The binder covers a patch of a putative sugar-specific PTS system enzyme IIA from Listeria ivanovii, where short helices, strands and loops present hydrophobic side chains alongside polar and charged ones.

Target sequence: MLFKKKRDLSIYSPFEAEIIPLINVPDPVFSQKLMGDGIGFIPSKDEIYMPFSGTINQVFPTKHAIGITTDSGIDALLHIGLETVELQGKGFDIHAKPGDKLKSGSLLGFVDLNFIDISGKEIISVLVFPENKNEIIIQTYGKVKGTEKIASFFN

The starting design is a 65-residue minibinder: MIPIDFRGMTRADREELIDNNSFREIVFTLLDFYSAFGGGDPTVLQIIRDVLSLYRRRRRRRRRR

Backbone model:
């Protein structure tokens, strides 16, 4: 061990995407970490995957955001695109339902990236942990496949 | 659905909301508020900060009891 390490959560990419720092997300509610620390994504494919094992606690009525509770009880928010609530569910085909217990890499659904873009919305997405008090350690920036390990989270 | 407009809420109203809802529900409600009112209104971000700070202080007080 070259650096001290605490108990962590492994985070797997919910998208095939470019991984970017949260501070580079062009939406201040996220980039200023008001909704917690997290990871930004520029998706290149429509599939959405479960980023860790846990339970779906909420799917927003407009389908653009999904609340997930990890197996250890930590809440996360997966927000797909920016200002995408205004699409009122158009472009989203979300299969996951509240109460579903899913393993990392499970398919959650699809987002029509082309539709989001032609609708004038940003496709950049985020995974954030609103009660997070500790830093998320991003292990990979740049292009990754969906379900690839990208980060760890110490609580 | 009509988002809650936190700009018109007193501290007491915010405290009641916090006491009757989970943290997850508060976050979702704040995101709805942000989506509806955040474009071009800098006070919306500050209100979100204030509500989250209030939630954390009240959760700490409830644990002590």

All structures and changes in binding described here come from computation, not experiment.

The binder's second helix lays F28 and L31 against target residues including F60 and L77, while its R24 forms a salt bridge with target D75. From the third helix, L45, I48, R49 and L52 gather around target L34. Each round mutates the parent, the best design so far, and is judged against it.

Round 1 changes L to A at position 45, R to K at 56 and R to K at 59. Predicted binding is greatly reduced. In the parent, L45 packs against target P28, V29 and L34, R56 grazes target P130, and R59 pairs with target E131. The variant cannot be placed reliably on the target, so its contacts are unknown. Both lysines preserve charge, making the shortened side chain at 45 a plausible but unproven cause.

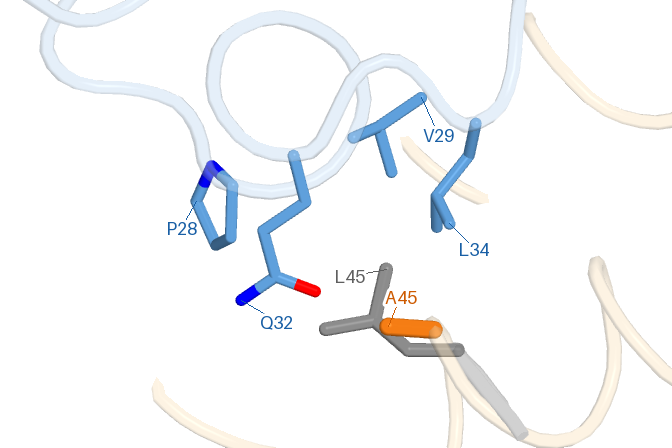
L to A at position 45 beside target P28, V29, Q32 and L34, with the old side chain gray, the new one orange and target residues blue. Each close-up shows one of several predicted models, with close polar atoms joined by dashes; the discussion ignores those that don't recur across predictions.

In round 2, R to V at position 49 reduces predicted binding. The arginine both packs on target L34 and hydrogen-bonds to target Q32. Valine keeps the packing but has no polar tip, which suggests that the hydrogen bond matters.

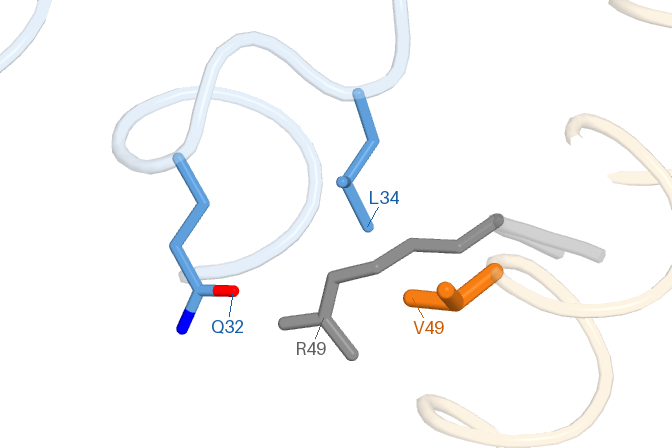
R to V at position 49, with target Q32 and L34.

Round 3 tries L to N at position 45, and predicted binding is sharply reduced. No dependable bound structure emerges. Asparagine is close to leucine in size, but its amide is probably a poor partner for the nonpolar target residues P28, V29 and L34.

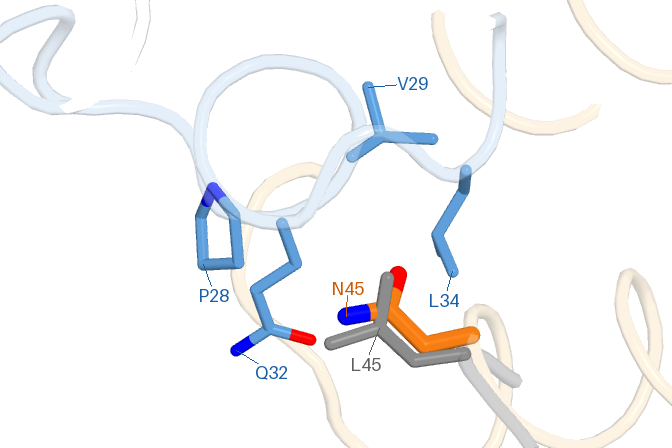
L to N at position 45, with target P28, V29, Q32 and L34.

Round 4 combines F to Y at position 23, L to Q at 30 and R to D at 59. Predicted binding is greatly reduced, and the binder's placement becomes uncertain. The parent's F23 rests on target P130 and E131, and its L30 only brushes target M35. Aspartate at 59 could repel the target E131 that arginine attracted, but the three effects cannot be separated.

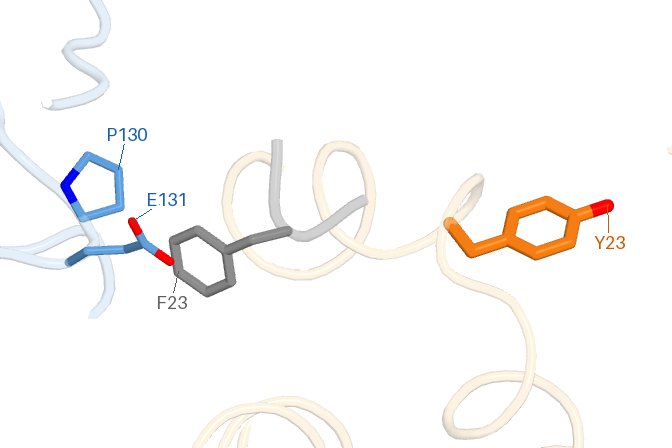
F to Y at position 23 near target P130 and E131, with the variant superimposed on the parent's pose.

With L to M at position 30, L to I at 31 and L to N at 52, round 5 reduces predicted binding. M30 remains at the fringe of target M35, and I31 keeps leucine's partners, target F30, M35, F60 and L77. N52 trades packing on target L34 for a hydrogen bond to its backbone. That may be a poor exchange, although isoleucine's lower helix propensity could also contribute.

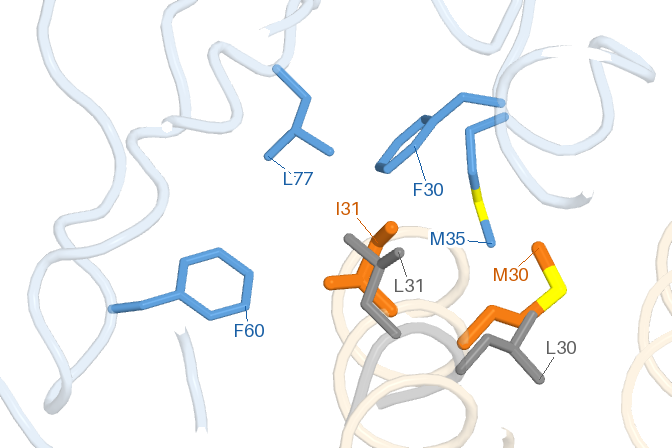
L to I at position 31 and L to M at 30, with target F30, M35, F60 and L77.

Round 6 mutates P to I at position 3, leaving predicted binding essentially unchanged. Neither residue makes lasting contact with the target from this loop, and the parent is retained.

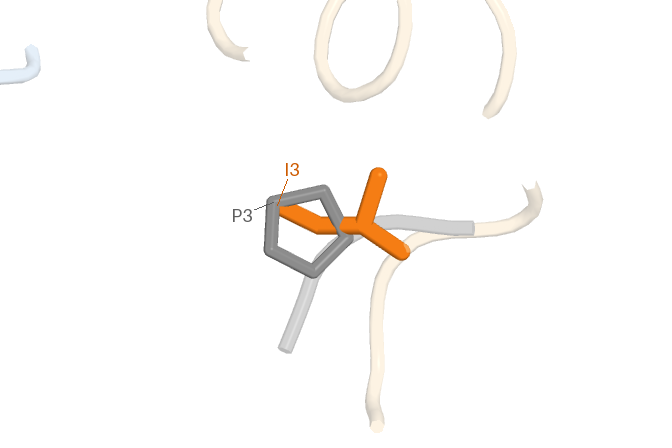
P to I at position 3, with no target residue near enough to draw.

Round 7 brings F to R at position 23, D to V at 32 and L to I at 52. Predicted binding is about the same. R23 gives up target P130 but forms a salt bridge with target E131, V32 loses a marginal contact with target F60, and I52 still packs on target L34. Elsewhere, binder F28 gains target P61, binder L31 loses target L77, and binder R56 comes near the like-charged target K133. Gains and losses may cancel, and the parent stays.

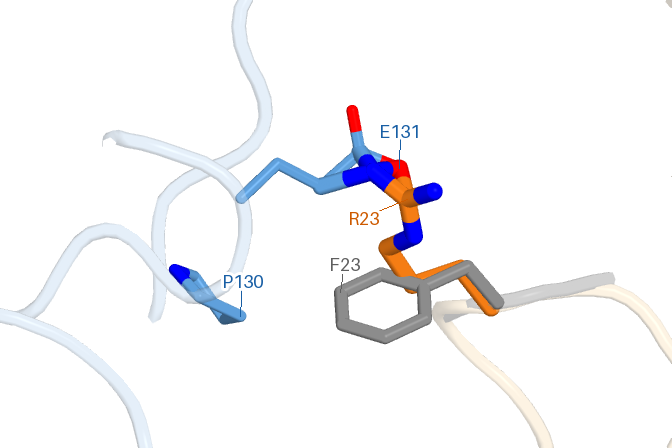
F to R at position 23, with target P130 and E131.

In round 8, L to F at position 31, S to G at 35 and R to T at 56 greatly reduce predicted binding. The model offers no trustworthy arrangement to inspect. Phenylalanine may crowd the hydrophobic site that L31 occupies, while glycine removes the side chain touching target V85 and tends to destabilize helices. Position 56 had little contact to lose.

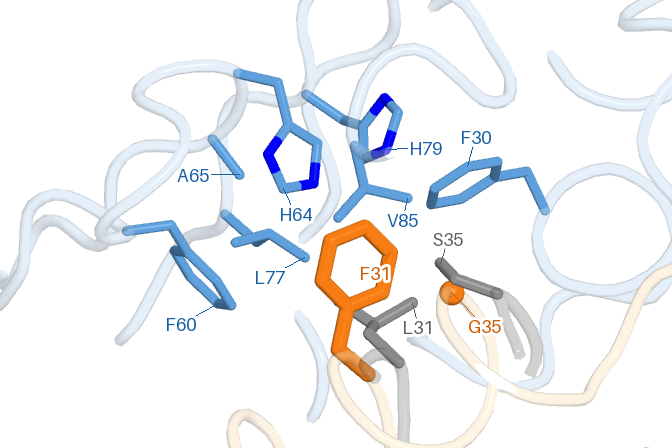
L to F at position 31 and S to G at 35, with target F30, F60, H64, A65, L77, H79 and V85.

Round 9 changes F to M at position 23, R to V at 49 and R to M at 59, and predicted binding is reduced. M23 preserves the packing on target P130 and E131, but V49 lacks the hydrogen bond to target Q32, and M59 loses the salt bridge to target E131. Binder V27 picks up target M35 as binder L45 lets go of target L34. Since V49 alone is already unfavorable, the methionines need not be responsible.

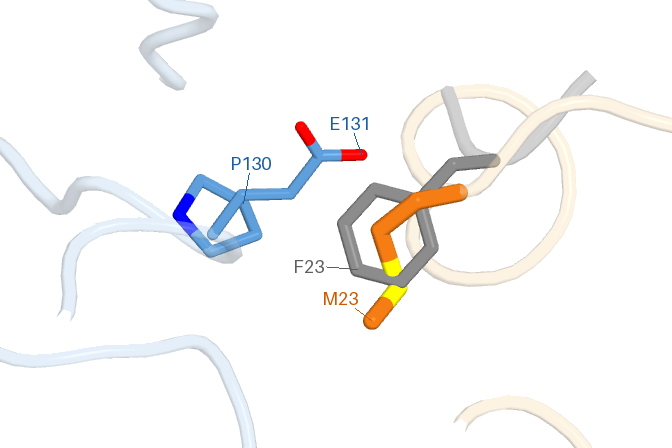
F to M at position 23, with target P130 and E131.

Round 10 substitutes L to Y at position 30. Predicted binding is reduced drastically, with no well-defined complex. The leucine's faint contact with target M35 does not explain so large an effect. The bulky ring may disturb the binder's own helix packing.

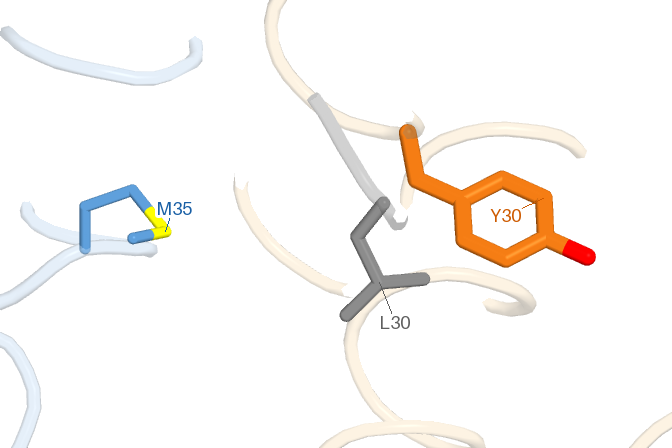
L to Y at position 30, with target M35.

For R to L at position 49, in round 11, predicted binding is greatly reduced. Like valine, leucine cannot reproduce arginine's hydrogen bond to target Q32. This variant has no reliable placement, so the contacts cannot say why it fares worse than valine.

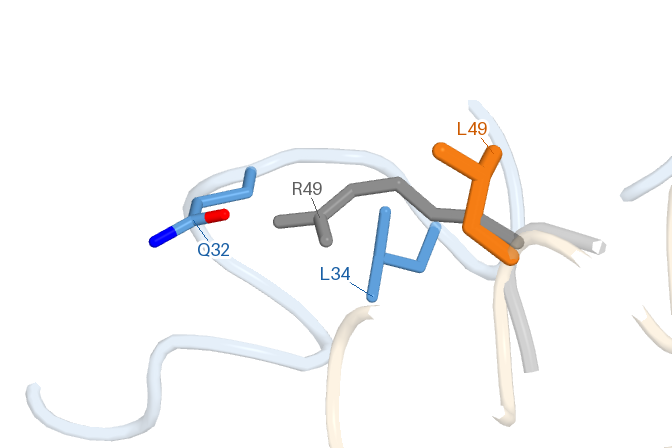
R to L at position 49, with target Q32 and L34.

Round 12 makes three mutations, L to F at position 31, I to L at 48 and L to V at 52, and predicted binding is strongly reduced. The bound arrangement is uncertain. All three stay hydrophobic, but two reshape side chains that pack on target L34, and the other enlarges the one beside target F30 and F60. Shape therefore seems to matter. F31 recurs from round 8, though neither round isolates it.

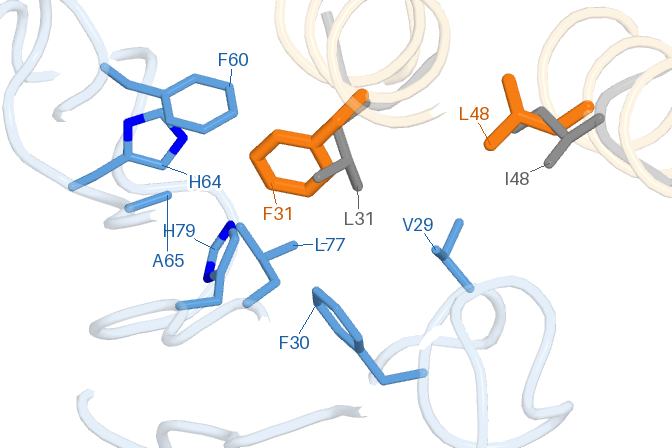
L to F at position 31 and I to L at 48, with target V29, F30, F60, H64, A65, L77 and H79.

Round 13 joins F to K at position 23, L to F at 45 and R to H at 49. Predicted binding is greatly reduced, and no convincing complex forms in the model. Lysine replaces the ring on target P130 and E131, phenylalanine may be too bulky against target P28 and V29, and histidine may be too short to reach target Q32. No single mutation can be blamed.

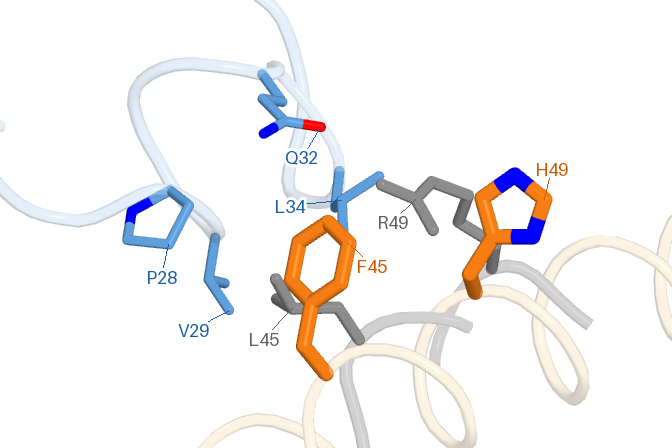
L to F at position 45 and R to H at 49, with target P28, V29, Q32 and L34.

Round 14 tests L to A at position 45 alone, which sharply reduces predicted binding. The binder again lacks a settled position, presumably because a methyl group cannot cover target P28, V29 and L34 as leucine does. This mutation is sufficient to account for round 1.

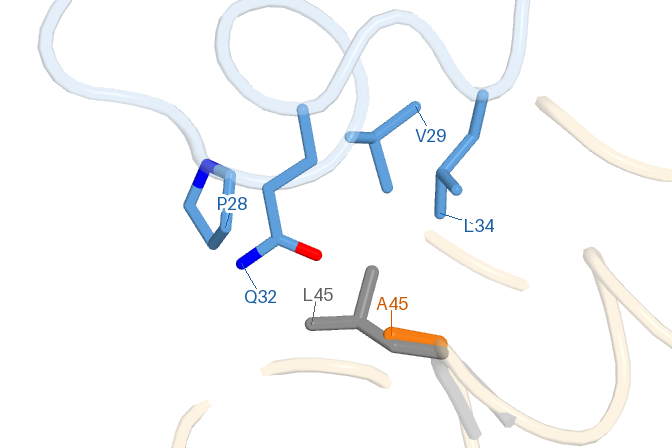
L to A at position 45 as a single mutation, with target P28, V29, Q32 and L34.

In round 15, S to E at position 35 greatly improves predicted binding. Serine only packs on target V85. Glutamate keeps that contact and reaches target H64 and H79, hydrogen-bonding to both. A carboxylate is a good acceptor for histidine NH groups, and these bonds apparently outweigh the contact lost between binder L31 and target L77. This variant becomes the parent.

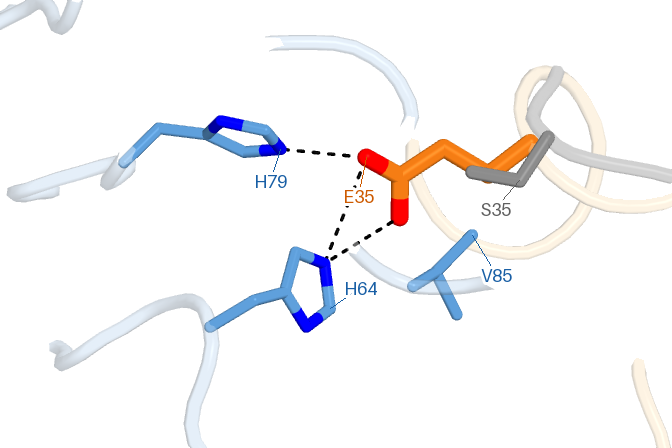
S to E at position 35, with target H64, H79 and V85.

Round 16 adds M to L at position 9, F to K at 23 and R to E at 61, and predicted binding is improved. Positions 9 and 61 have no persistent target contact before or after. K23 still packs on target E131 but replaces packing on target P130 with a hydrogen bond to its backbone. Binder V27 gains contact with target M35, and binder L52 with target L34. Lysine plausibly suits this polar edge, which would point to its companions as the trouble in round 13, but its contribution is not isolated. All three mutations are kept.

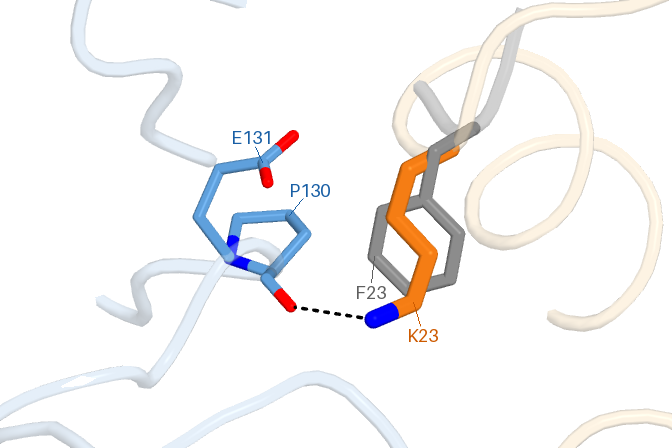
F to K at position 23, with target P130 and E131.

The best design overall carries L9, K23, E35 and E61. Its interface is modelled with confidence, and its predicted binding is greatly improved over the start.

Final sequence: MIPIDFRGLTRADREELIDNNSKREIVFTLLDFYEAFGGGDPTVLQIIRDVLSLYRRRRRERRRR

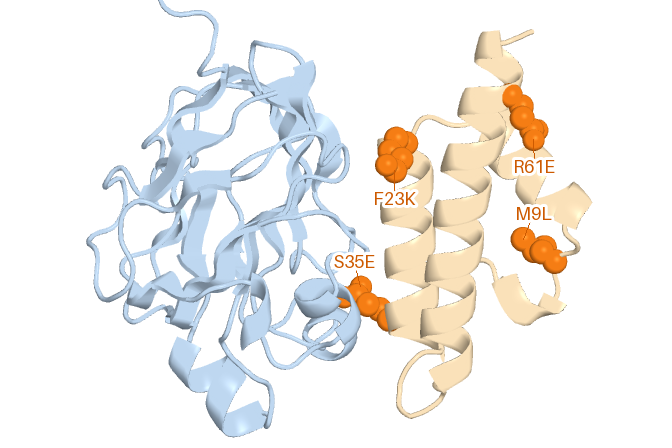
The final complex, with the target pale blue, the binder pale orange and side chains that differ from the start as orange spheres.

On this target, the predictions favor a closely fitted hydrophobic center with polar partners around it. Binder F28 and L31 cover the area around target F60, L45 rests on target P28 and V29, and I48 and L52 meet target L34. Among polar residues, the best supported are glutamate at 35, for target H64 and H79, and arginine at 49, for target Q32. Binder R24 and Y34 bond to target D75 and D27 respectively, though neither is varied. Position 23 accommodates a long, basic side chain near target P130 and E131.

The predictions argue against a small or polar residue at 45, an aliphatic one at 49 and tyrosine at 30. Phenylalanine at 31 or 45 is also suspect, although the evidence comes only from combined mutations.